Side-chain swaps in a nanobody against a cupin barrel protein

The target was a Cupin 2 conserved barrel domain protein from Thermoproteota: MITRPKVVKANEVDILPVENARNTWIRVLISTSEAPTYAMRLFEMDIDGHIDAHSHPWEHEIFVLEGRVRIRVENDIYDLDPYTAIYIPPNKIHEYWNIGNTKAKFLCIIPVKPTLIE

The starting binder was a 123-residue nanobody (VHH): QVQLQESGGGLVQAGGSLRLSCTTSGFTLKYLTLSWFRQAPGEEREFVGAIGWSGRRTDYADSVKGRFTISRDNAKNTFYLQMNSLKTEDTAVYYCAANFFFYSRAPGYYYYWGQGTQVTVSS

The site lay mostly on target loops. It offered a hydrophobic patch at Leu16, Ile26 and Val28, a polar spot at Glu19 and Asn20, a ring-rich stretch from His54 to Trp58, and further footholds around Ser31 and Lys113. Numbering is sequential along each chain and follows no antibody scheme. All structures and binding effects were computed, not measured.

The first step, Trp53Thr in CDR2, was predicted to bind far more strongly than the start. Tryptophan had rested against target Glu19 and made a backbone hydrogen bond to it. Threonine kept both contacts and added hydrogen bonds to Glu19 and Asn20, while binder Lys30 gained a backbone hydrogen bond to Asn20. A small hydroxyl side chain probably suited this polar spot well enough to outweigh some packing lost by binder Tyr31, Phe101 and Tyr109. The variant became the current lead.

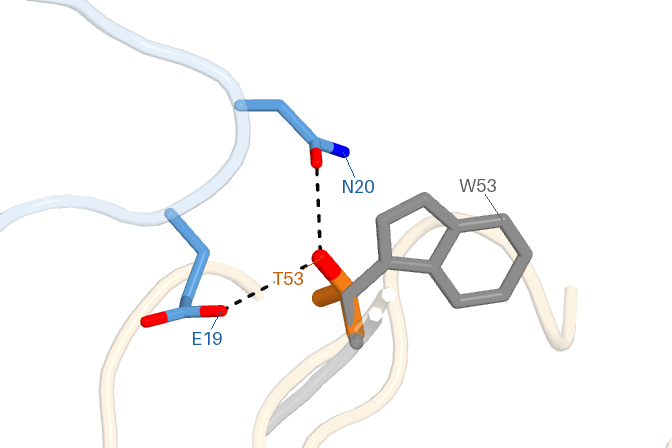
Trp53Thr beside target Glu19 and Asn20, with the old side chain gray, the new one orange and target residues blue. In every panel, a dashed line is a polar contact in that particular model; the discussion ignores those that don't recur across predictions.

Predicted affinity with Gly52His and Gly108Leu fell far below that of the current lead. Binder Gly52 had grazed target Glu19, and Gly108 had made backbone hydrogen bonds to target Ser31 and Ser33. The variant could not be placed reliably. Either site may lack room for a large side chain, but the pairing left the blame unassigned.

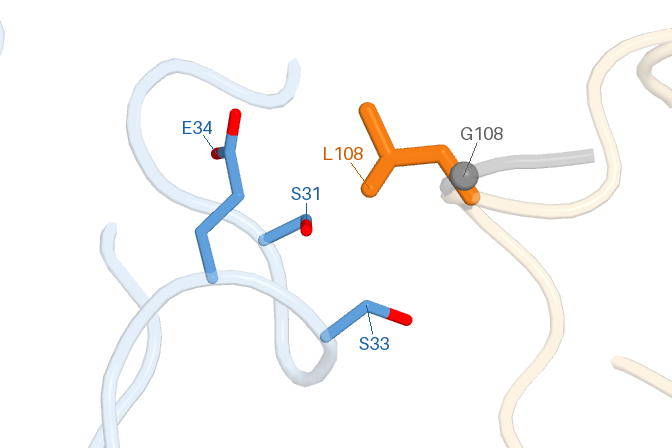
Gly108Leu with target Ser31, Ser33 and Glu34.

Modelling suggested that Tyr110Arg in CDR3 greatly loosened binding. The tyrosine had only brushed target Ser33, and the variant had no dependable pose, so the contacts did not explain the loss. The ring may have supported the loop's own shape.

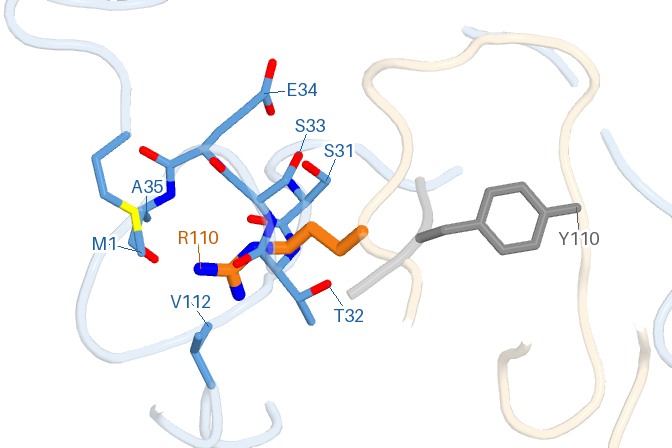
Tyr110Arg, laid onto the earlier design's pose, with target Met1, Ser31 to Ala35 and Val112.

With Ser104Trp in place, the binder was expected to fall far short of the current lead. This CDR3 serine had made only glancing contact with target Leu16, and no trustworthy complex emerged with tryptophan. The indole was perhaps too bulky, even beside a hydrophobic patch.

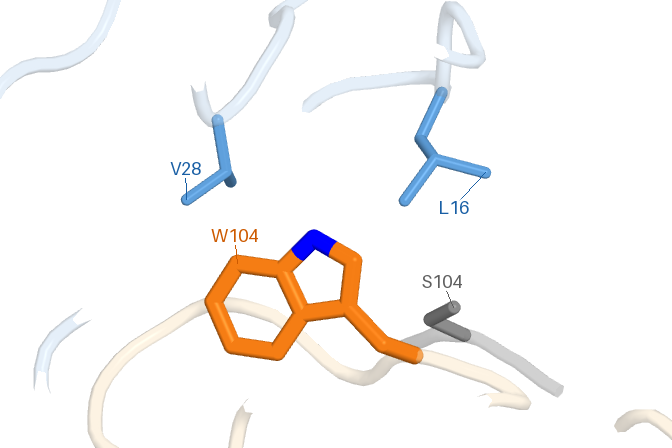
Ser104Trp near target Leu16 and Val28.

Tyr111Phe gave a binder predicted to hold about as strongly as the current lead. The CDR3 tyrosine had leaned on target Lys113, whereas phenylalanine leaned on Thr32. The hydroxyl seemed dispensable, but the swap was not kept.

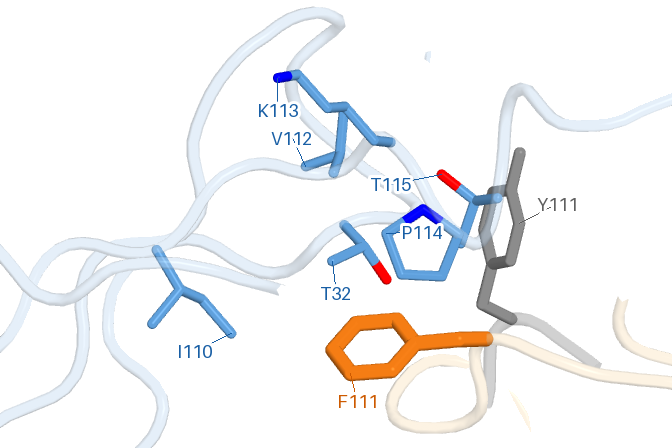
Tyr111Phe with target Thr32, Ile110 and Val112 to Thr115.

For Thr53Arg, computed affinity declined steeply. Threonine had hydrogen-bonded to target Glu19 and Asn20, and the arginine variant found no convincing placement. Although its charge complemented the glutamate, arginine was probably too large for a spot where threonine had also beaten tryptophan.

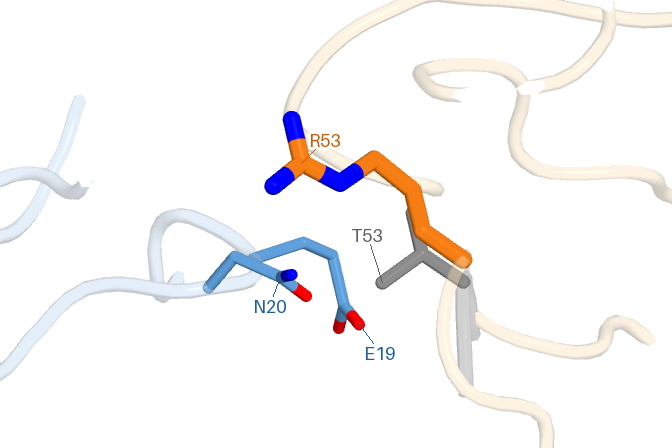
Thr53Arg beside target Glu19 and Asn20.

The modelled complex suggested that Tyr31Trp with Tyr103Arg bound much more loosely than the current lead. In CDR1, tryptophan extended the old contact with target His54 to Asn20 and Ala53. In CDR3, arginine replaced a light touch on target Leu16 and Glu19 with a salt bridge to Glu19. Binder Thr33 and Tyr111 also gained packing, but binder Arg57 lost its own bridge to Glu19 and its contact with Pro17. The arginines may have competed for the same carboxylate, though neither swap was tested alone.

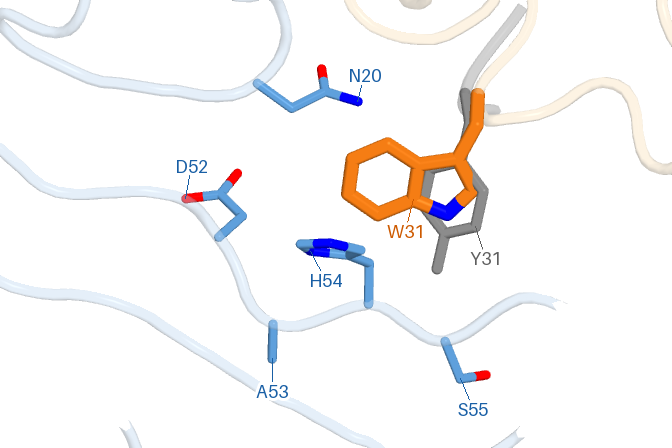
Tyr31Trp with target Asn20 and Asp52 to Ser55.

Carrying Thr53Arg and Tyr111Asp, the binder was predicted to underperform the current lead by a wide margin. The swaps removed the hydroxyl beside target Glu19 and Asn20 and the ring against target Lys113, and the resulting pose was uncertain. Thr53Arg had already done badly alone, so the aspartate's own effect could not be read.

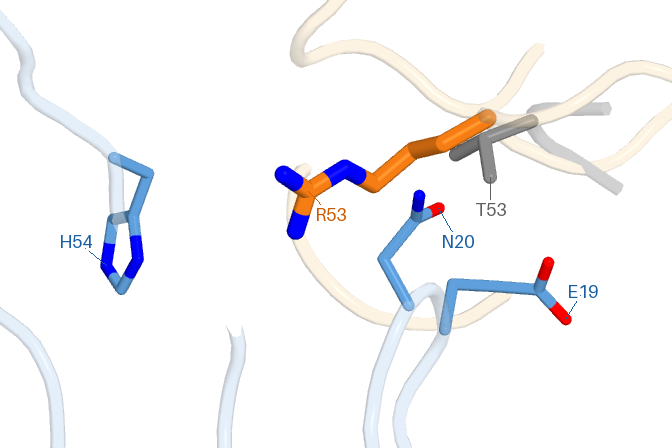
Thr53Arg with target Glu19, Asn20 and His54.

The next step paired Tyr103Phe with Ala106Lys, and this binder was predicted to bind more strongly than the current lead. Phenylalanine skimmed target Leu16 and Glu19 just as tyrosine had. Alanine had lacked a steady partner, whereas lysine reached from CDR3 to form a salt bridge with target Asp14. That bridge, to a carboxylate that binder Arg57 was not using, was a plausible cause, although neither swap was isolated. Both were carried forward.

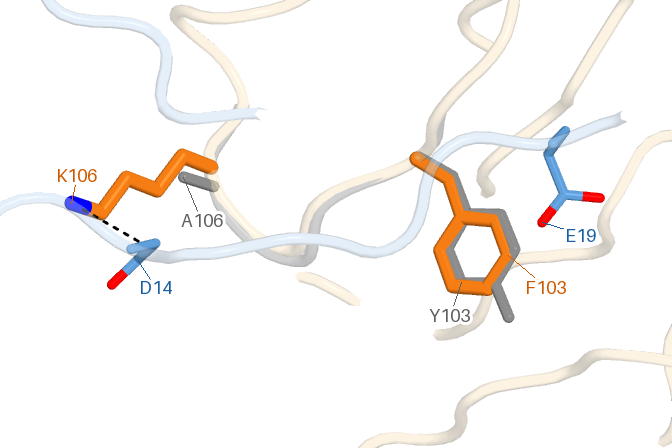
Tyr103Phe and Ala106Lys with target Asp14 and Glu19.

Predicted affinity with Phe102Tyr showed no real departure from the new lead. Either ring lay on target Leu16, Ile26 and Val28, and binder Tyr109 picked up a hydrogen bond to target Asp14 without evident benefit. The ring itself apparently satisfied this hydrophobic patch, and phenylalanine stayed.

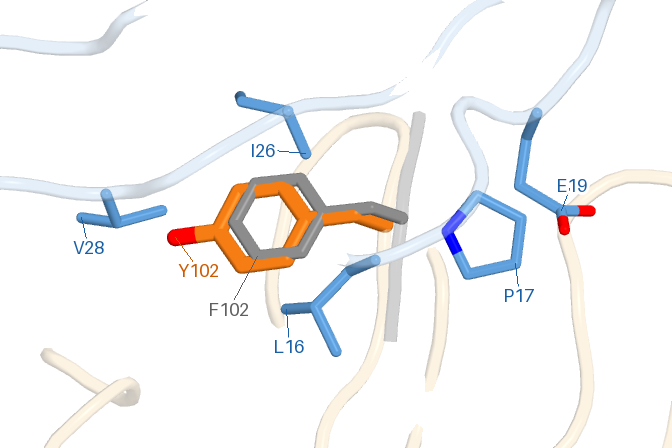
Phe102Tyr with target Leu16, Pro17, Glu19, Ile26 and Val28.

Tried again on the updated lead, Tyr111Phe left modelled binding essentially unchanged. This time phenylalanine retained the contact with target Lys113 and added Thr32. Again the hydroxyl seemed to matter little, and tyrosine was retained.

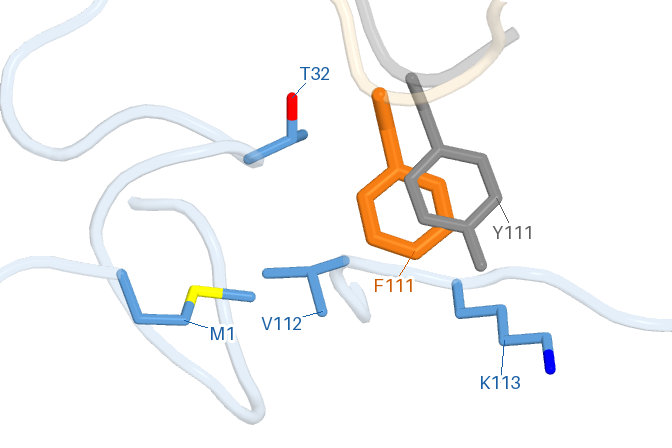
Tyr111Phe with target Met1, Thr32, Val112 and Lys113.

With Phe27Glu in CDR1, the binder was predicted to outbind the current lead. Phenylalanine had sat against target Pro57 at the start but by now only grazed Leu116 and Glu118. Glutamate settled against Pro57, while binder Lys30 lost its backbone hydrogen bond to target Asn20. No salt bridge appeared, so the contacts explained the gain only in part; a flexible polar side chain may have suited a partly exposed position. The swap was kept.

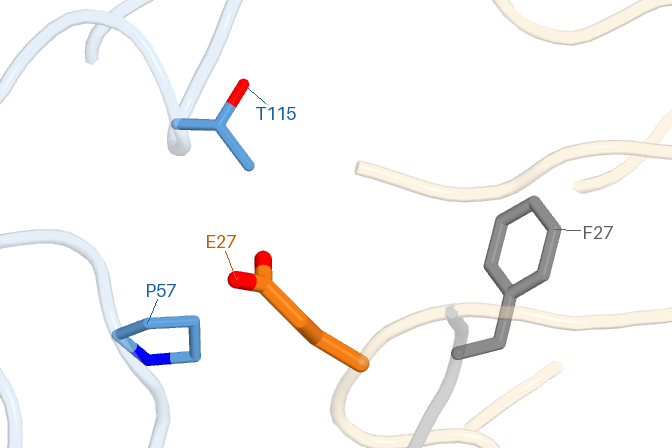
Phe27Glu, with the old binder laid onto the new pose, near target Pro57 and Thr115.

Thr28Val together with Gly52Tyr was computed to bind far more weakly than the current lead. Binder Thr28 had lightly touched the target loop from Ser55 to Trp58, and Gly52 had just reached Glu19. The variant yielded no reliable complex. Gly52His had also been part of a large loss, which hinted at crowding at position 52 without proving it.

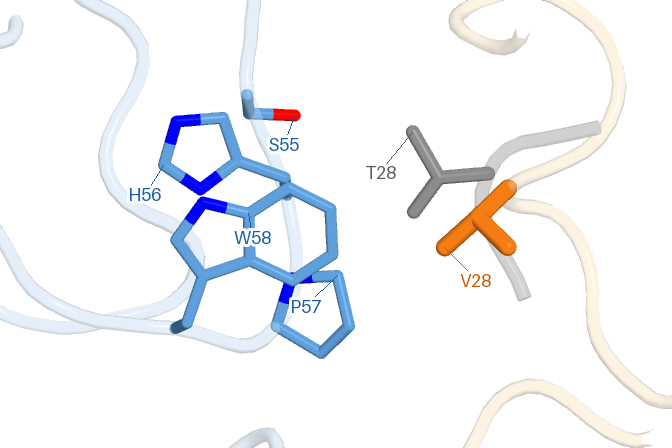
Thr28Val with target Ser55, His56, Pro57 and Trp58.

For Thr28Ala, expected affinity stayed about level with the current lead. Alanine turned threonine's faint contact into packing against target Trp58. Binder Tyr109 gained packing and a hydrogen bond with target Asp14, while binder Thr53 lost a hydrogen bond to Glu19. These shifts may have cancelled, and the swap was not adopted.

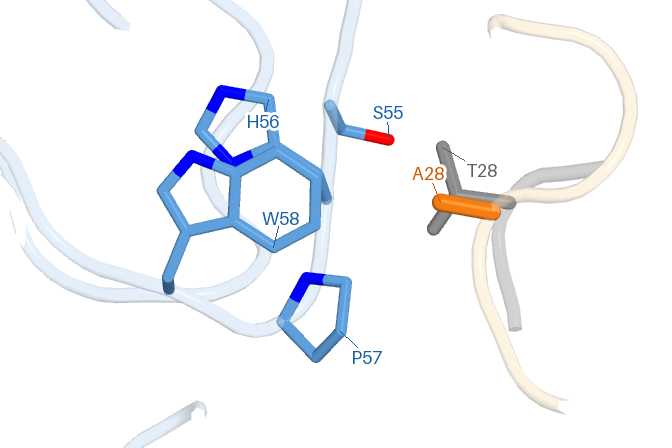
Thr28Ala beside target Ser55 to Trp58.

The model suggested that Arg57Tyr with Phe101Tyr loosened binding sharply. Binder Arg57 had lain against target Pro17 and Glu19 and formed a salt bridge with the latter, whereas tyrosine there made no lasting contact. Binder Tyr101 kept phenylalanine's backbone hydrogen bond to Glu19 and its contact with target His54, traded packing on His56 for Val18 and His60, and hydrogen-bonded to these histidines. Binder Thr33 and Phe103 gained contact with Glu19, and Gly108 lost its bond to target Ser31. Losing the salt bridge may have outweighed the additions, but a cost from the new hydroxyl at 101 could not be excluded.

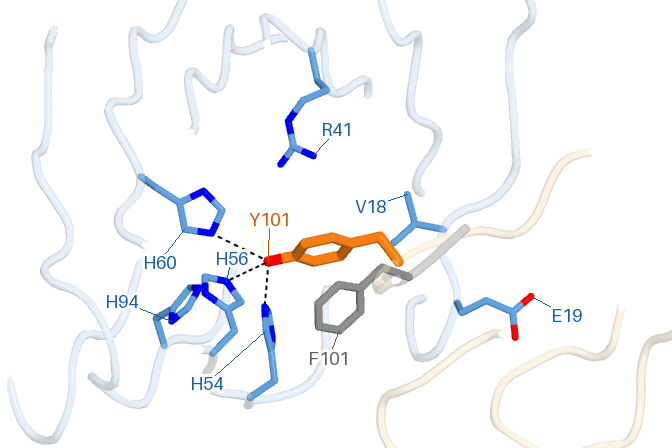
Phe101Tyr with target Val18, Glu19, Arg41, His54, His56, His60 and His94.

The best design overall carried Phe27Glu, Trp53Thr, Tyr103Phe and Ala106Lys, had a confidently modelled interface, and was predicted to bind far more strongly than the start: QVQLQESGGGLVQAGGSLRLSCTTSGETLKYLTLSWFRQAPGEEREFVGAIGTSGRRTDYADSVKGRFTISRDNAKNTFYLQMNSLKTEDTAVYYCAANFFFFSRKPGYYYYWGQGTQVTVSS

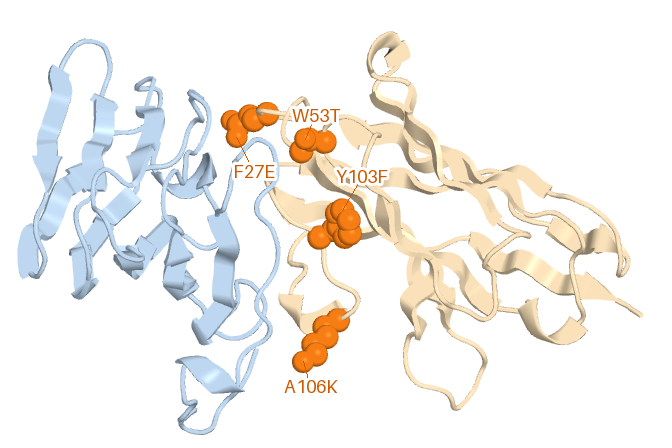
The whole final complex, with the target pale blue, the binder pale orange and side chains that differ from the start as orange spheres.

Taken together, the predictions favored a binder organized around target Glu19, with a small hydrogen-bonding threonine at 53, an arginine at 57 for the salt bridge, and a backbone bond from Phe101. Binder aromatics carried much of the rest: Phe102 and Tyr109 on the Leu16 and Val28 patch, Tyr31 and Phe101 on His54, Phe100 on Trp58, and Tyr111 on Lys113. Phenylalanine and tyrosine served about equally at 102 and 111. The models also preferred glutamate at 27 and, as a pair, phenylalanine at 103 with a lysine at 106 reaching target Asp14.

They disfavored large side chains at binder positions 53 and 104 and arginine at 110. On the weaker evidence of paired swaps, they also argued against enlarging Gly52 or Gly108, and against removing Arg57 or giving it a rival for Glu19, even when new contacts appeared elsewhere.